Interviewer: What is the target, and where does the binder sit on it?

Designer: It is a sensor of an ECF-type sigma factor from Bacteroidota, or possibly one domain of it. The site is mostly helical and mixes hydrophobic side chains with polar and charged ones. Its partner is a 64-residue minibinder. All structures and shifts in binding here come from computation, not measurement.

Interviewer: The target sequence is: MKTTRLFLTLLFAMTASVLSLAQDTDDPTPPVDPKVREKVEAARIALITNRLGLTPDQAEKFWPIYREFTEKRLSMRKEFRDMQRQIDPANPDPKKQQELVDFGFQLKQKELNLEKDYSGRLLNIINVQQMLNLRKAEQDFRQLILNQLQQRRAEQQQRKELLRDQNQRLKRNRN

The starting binder is: QKEKDEAAKKKYSKFFDEQVRKFKAAKSPSEGKRLAAELAIKIAKVIPNQEEFFYFLAAFMAAV

Structure prediction before any mutation:
């Protein structure tokens, strides 16, 4: 069960982010398709702007700072995933496993410092109530994305069933 | 099923079509991001109900 230590370390690092009310602990990986990425980011901006009740002046100042924060956090998490992928699960290198554990602790400290820095900067622009609403707004956005994915999967399944039924009817008519 | 999404789209159809057109006409990702924030602020005046906003936004994502 050598991978169990790595999983527990990763889980522990995520739970240590409890100090930030605005932090989304389950940041999604950005989509690969640039058109999908733009659409998802636009939806995120719209929903969070609405949920916080940002004025136009607040929104103009808030978004560059908040986007920088989430990009930095995502970059640090990508680095951890890249290190994890270098470990062969069939024959894991103990040195690389130890490096991953050490980086996990460093990542936790860096994320806490990042959260404190950006929270202070954002509170010059938005009030405390708006900041408190940010966590819920990120949860609402995640639900929006999840609903869209579920709808696409349901539509794809219905299309596959329709095509399968068409093909079966065509086979019967040929016989 | 998108029944609530379609109801929100139908209820605010002129506003919906205008915002979809503006977003699709954006020439850069940064213009699209600015339009998204502007959209949210305008929607708050047109659609004050947060549940309707959510369904409107879901329909908007499907259209763009």

Each round is compared with the template, the best design so far. What happens on changing the binder's phenylalanine 53 to tyrosine?

Designer: Phe53, in helix 4, rests against the target's Leu47 and Asn50. The variant is predicted to bind far worse. No reliable placement emerges, but the added hydroxyl may be costly to bury in a close fit.

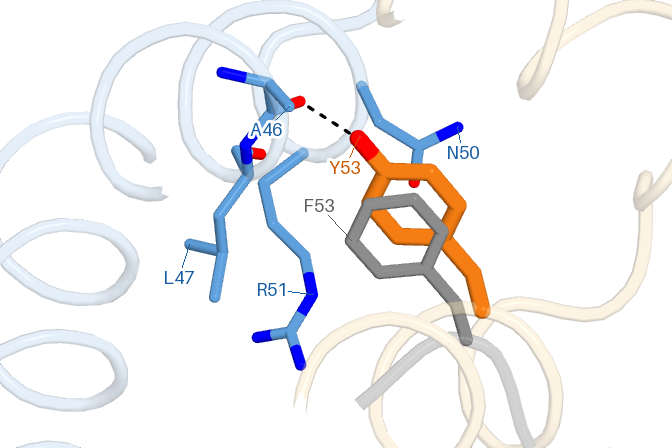
Phenylalanine 53 to tyrosine, with the old side chain in gray, the new one in orange and the target's Ala46, Leu47, Asn50 and Arg51 in blue. Only one of the repeated predictions is pictured each time, with dashes for its possible hydrogen bonds; a bond that most other predictions lack is treated as absent in the text.

Interviewer: How about isoleucine 41 to valine?

Designer: Ile41, in binder helix 3, touches Pro56 of the target. With valine, the design is predicted to bind worse. Its position on the target is uncertain, though a side chain one carbon smaller plausibly covers the proline less well.

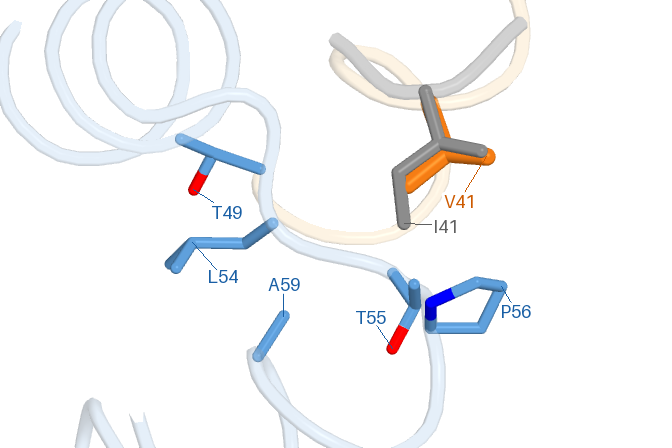
Isoleucine 41 to valine, beside the target's Thr49, Pro56 and Ala59.

Interviewer: And isoleucine 41 to leucine?

Designer: This keeps the size of the side chain touching target Pro56 but moves its branch point. Predicted binding is worse, and there is no dependable model of the contacts. I infer that shape matters here as well as volume.

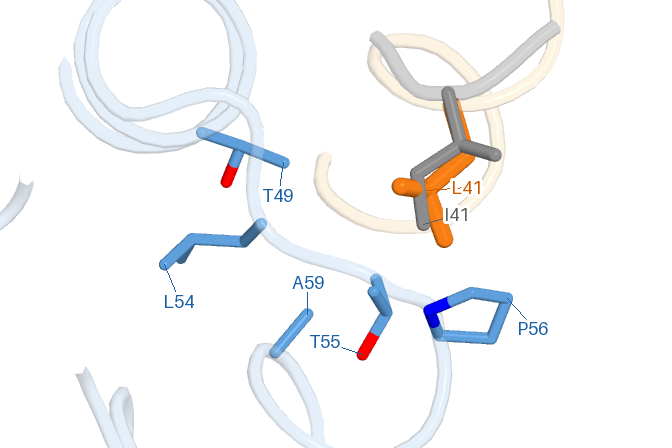
Isoleucine 41 to leucine, with target residues Thr49, Leu54 and Pro56.

Interviewer: What does proline 29 to tyrosine do?

Designer: Pro29, early in helix 3, lies against the target's Glu38. This design is predicted to bind worse. The complex is too uncertain to show why. The large ring may fit poorly, or proline may help shape the start of the helix.

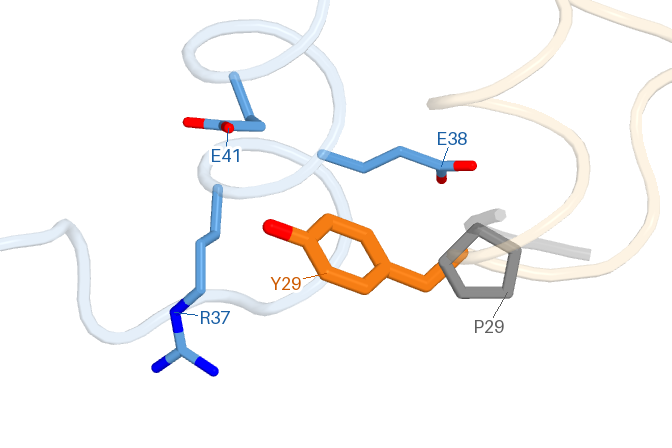
Proline 29 to tyrosine, near the target's Arg37, Glu38 and Glu41.

Interviewer: What about methionine 61 to isoleucine?

Designer: Met61 reaches from helix 4 to the target's Ala43, Leu144 and Gln148. The prediction is for much worse binding, with no trustworthy arrangement of the two chains. Flexible methionine probably threads between those residues in a way that shorter, branched isoleucine cannot.

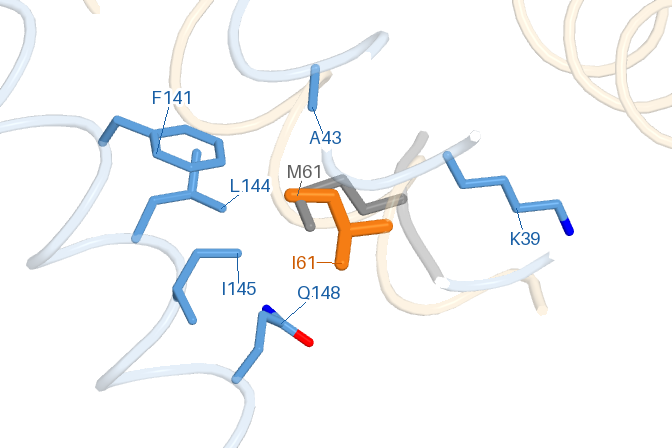
Methionine 61 to isoleucine, among the target's Ala43, Leu144, Ile145 and Gln148.

Interviewer: Suppose we change alanine 40 to serine.

Designer: Ala40, in helix 3, sits against the target's Ala46 and Thr49. The serine version is predicted to bind far worse. Its contacts cannot be read with confidence, but the space may be too tight for even an added hydroxyl, which would also have to shed its water.

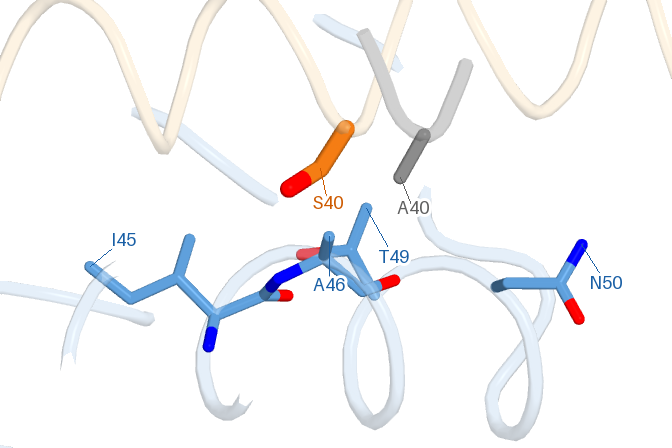
Alanine 40 to serine, facing the target's Ile45, Ala46, Thr49 and Asn50.

Interviewer: How does isoleucine 41 to tyrosine fare?

Designer: An aromatic ring replaces the branched chain on target Pro56, and the design is predicted to bind worse. Tyr41 still meets that proline, but the binder's Pro29 loses touch with target Glu38. Accommodating the ring may shift helix 3.

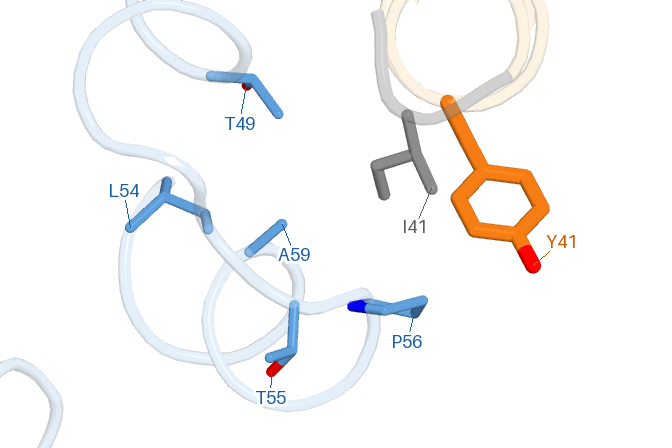
Isoleucine 41 to tyrosine, alongside the target's Thr49, Pro56 and Ala59.

Interviewer: What comes of glycine 32 to lysine?

Designer: Gly32, in helix 3, has no consistent contact with the target. With lysine, the design is predicted to bind better and becomes the template. Lys32 lies along the target's Glu38 and forms a salt bridge with it. That pairing of opposite charges likely explains the gain, and replacing glycine may also steady the helix.

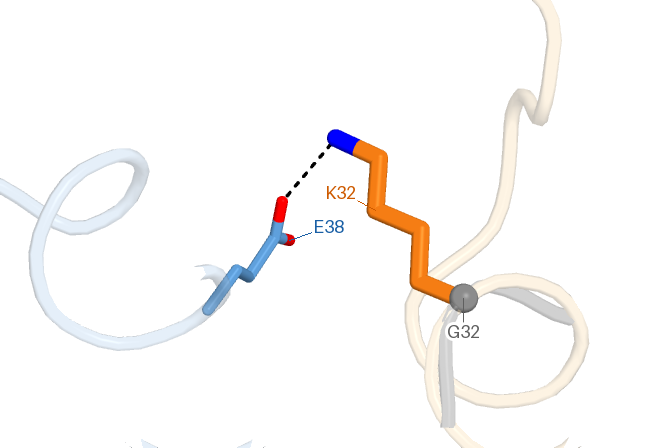
Glycine 32 to lysine, with the target's Glu38.

Interviewer: On that template, what about alanine 40 to tyrosine?

Designer: Here Ala40 touches the target's Ala46, Thr49 and Asn50. Binding is predicted to be far worse, and the binder finds no convincing placement. The helices probably approach too closely to admit a ring, which fits the serine result.

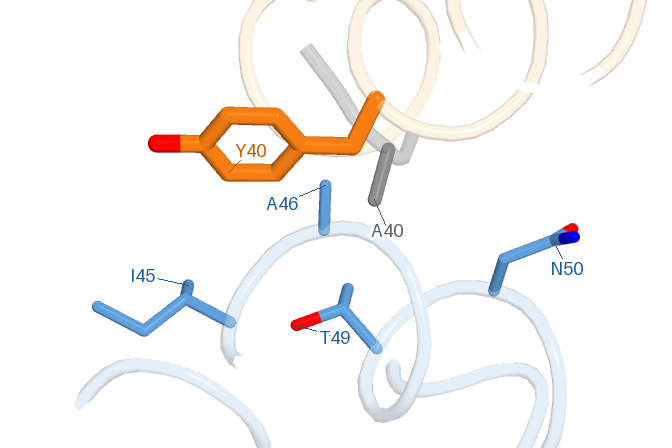
Alanine 40 to tyrosine, opposite the target's Ala46, Thr49 and Asn50.

Interviewer: And lysine 2 to threonine?

Designer: In the template, Lys2 of helix 1 makes a salt bridge with target Glu155. The variant is predicted to bind about as well, so lysine stays. Thr2 loses the bridge and only grazes target Gln151, suggesting that this charge pair contributes little.

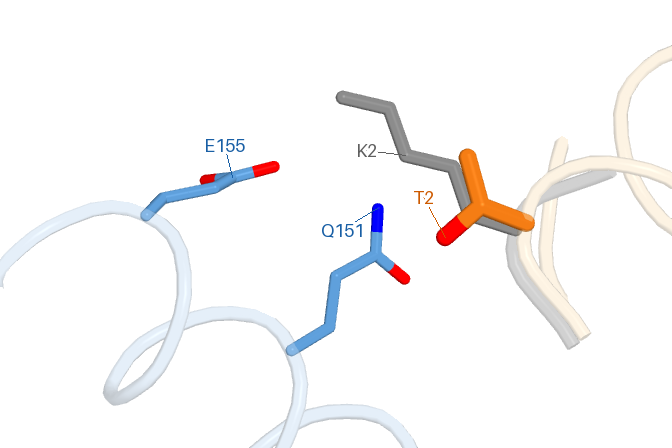
Lysine 2 to threonine, near the target's Gln151 and Glu155.

Interviewer: What happens with isoleucine 41 to alanine?

Designer: That trims the side chain resting on target Pro56 to a methyl group. The design is predicted to bind far worse, a larger loss than with valine, leucine or tyrosine. Its geometry is unresolved, but the series suggests a need for hydrophobic bulk, preferably in isoleucine's shape.

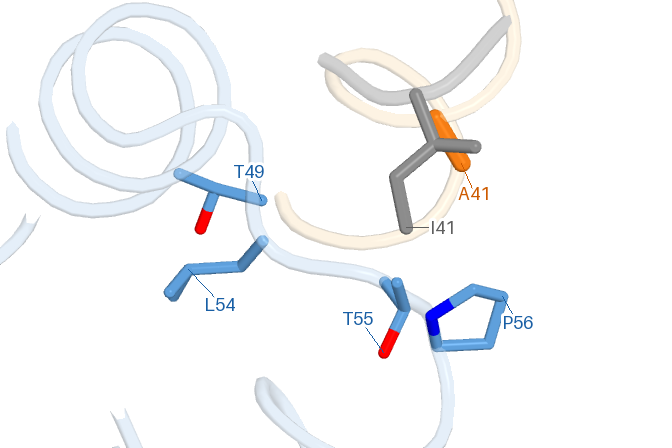
Isoleucine 41 to alanine, beside the target's Thr49, Leu54, Thr55 and Pro56.

Interviewer: How about leucine 57 to phenylalanine?

Designer: Leu57, in helix 4, nestles among the target's Ala43, Ala46, Leu47 and Leu144. Much worse binding is predicted for phenylalanine. No firm structure shows the cause, but a broad, rigid ring probably overfills this hydrophobic hollow.

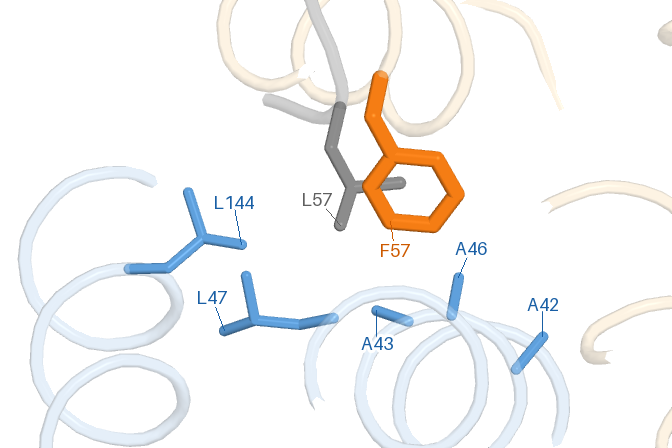
Leucine 57 to phenylalanine, among the target's Ala43, Ala46, Leu47 and Leu144.

Interviewer: What does lysine 33 to arginine do?

Designer: Lys33, in helix 3, contacts the target's Glu41 and Ile45, close to the like charge of its Arg67. The arginine design is predicted to bind better and is carried forward. Arg33 keeps those contacts and now also leans on Arg67, while the binder's Met61 loses a backbone hydrogen bond to target Lys39. Arginines can stack despite their charge, so arginine may tolerate this neighbour better than lysine does.

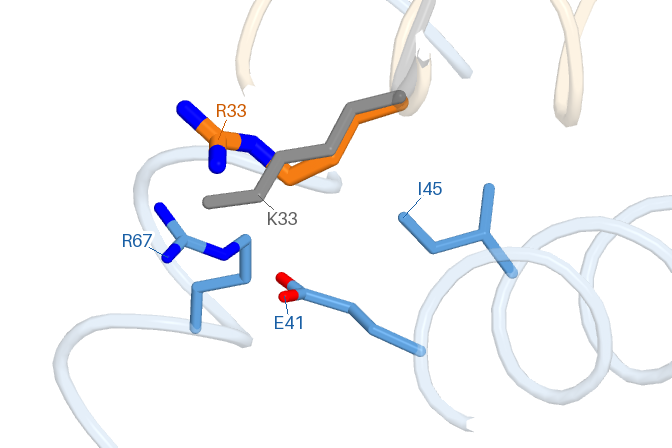
Lysine 33 to arginine, with the target's Glu41, Ile45 and Arg67.

Interviewer: And alanine 40 to glycine?

Designer: This removes the methyl group facing the target's Ala46, Thr49 and Asn50. The result is predicted to bind better, making it the new template. Gly40 forms a backbone hydrogen bond to Asn50, and the binder's Leu39 now meets Ala46. Binder Gln50 trades its backbone hydrogen bond to target Arg51 for another hydrogen bond to the same residue.

There are losses too: binder Phe53 leaves target Ala46, and binder Ala58 gives up its backbone hydrogen bond to target Gln148. Given the serine and tyrosine rounds, I infer that having no side chain lets the helices settle closer, outweighing glycine's usual cost in a helix.

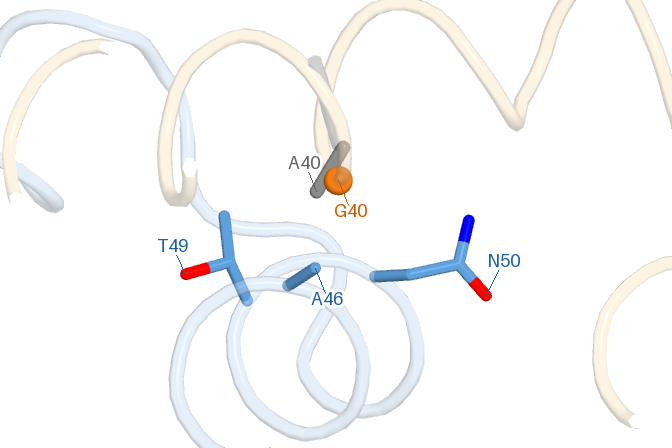
Alanine 40 to glycine, facing the target's Ala46, Thr49 and Asn50.

Interviewer: What about aspartate 5 to methionine?

Designer: Asp5, in helix 1, only brushes the target's Gln148 and Gln151. Predicted binding is essentially unchanged, and the template keeps aspartate. Met5 makes the same faint contacts, so the position seems too peripheral for this difference in chemistry to matter.

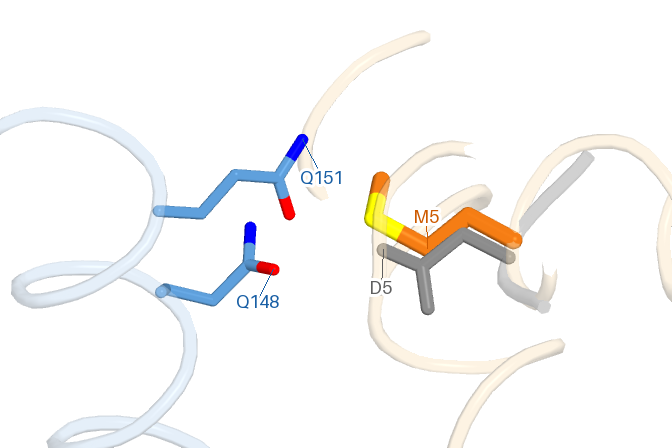
Aspartate 5 to methionine, near the target's Gln148 and Gln151.

Interviewer: Suppose we change arginine 33 to alanine.

Designer: In this template, Arg33 lies against the target's Ile45 and the similarly charged Arg67. The alanine variant is predicted to bind about equally well, so arginine remains. Ala33 hardly reaches either residue. Elsewhere, binder Phe54 exchanges target Gln143 for Leu47 and Asp140, and binder Lys2 loses its salt bridge to target Glu155.

Relief from charge repulsion may offset the lost contact. The earlier gain could therefore owe as much to removing lysine as to adding arginine, although the templates differ.

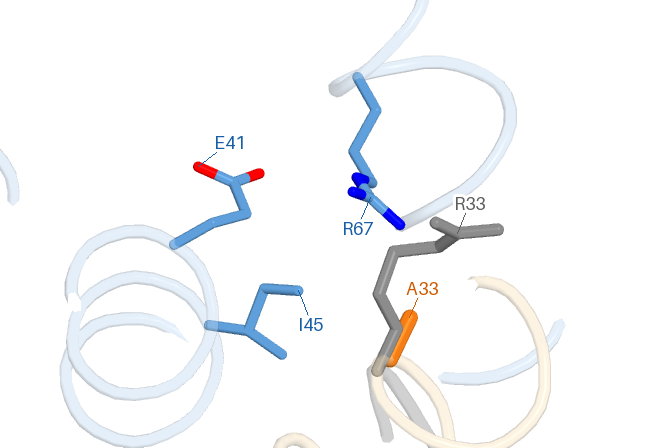
Arginine 33 to alanine, beside the target's Glu41, Ile45 and Arg67.

Interviewer: How does alanine 37 to isoleucine fare?

Designer: Ala37, in helix 3, is just within reach of the target's Ile45, Thr49, Ala59 and Trp63. The design is predicted to bind much the same, and the change is not kept. Ile37 does settle against Ile45 and Trp63, so the contacts alone do not explain the lack of gain.

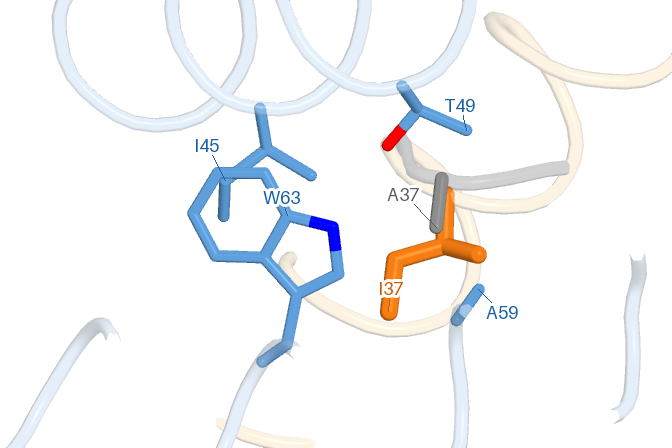
Alanine 37 to isoleucine, with the target's Ile45, Thr49, Ala59 and Trp63.

Interviewer: Which design comes out best overall?

Designer: The one combining glycine 32 to lysine, lysine 33 to arginine and alanine 40 to glycine. It is predicted to bind far better than the start, and its interface is modelled with confidence.

Its sequence is: QKEKDEAAKKKYSKFFDEQVRKFKAAKSPSEKRRLAAELGIKIAKVIPNQEEFFYFLAAFMAAV

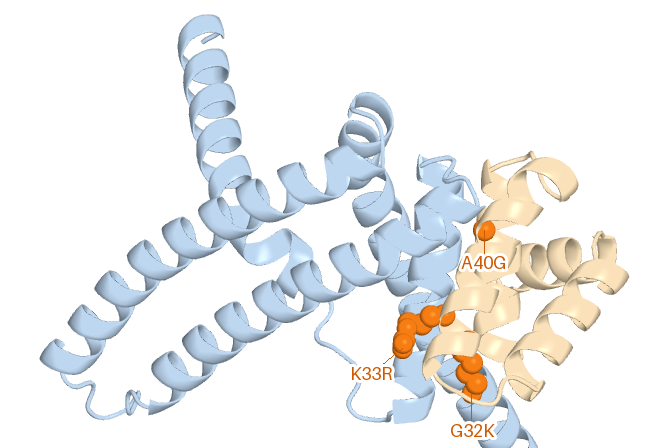
The whole final complex, with the target in pale blue, the binder in pale orange and the side chains that differ from the start as orange spheres.

Interviewer: So what does this target want from a binder?

Designer: The predictions favor closely fitted hydrophobic side chains. On binder helix 4, that means Phe53 against target Leu47 and Asn50, Leu57 among target Ala46, Leu47 and Leu144, and flexible Met61 reaching target Ala43, Leu144 and Ile145. On helix 3, they favor isoleucine at 41 against target Pro56, glycine at 40 beside target Asn50, and lysine at 32 to pair with target Glu38. At binder position 33, near target Arg67, arginine is preferred to lysine, though alanine does about as well as arginine. Positions 2, 5 and 37 are indifferent to the changes tried.

The predictions argue against replacing the binder's Pro29 with tyrosine, and against shrinking, enlarging or reshaping Ile41. They weigh most heavily against alanine at 41, anything larger than alanine at 40, a hydroxyl on the ring at 53, an aromatic ring at 57, and branched isoleucine at 61.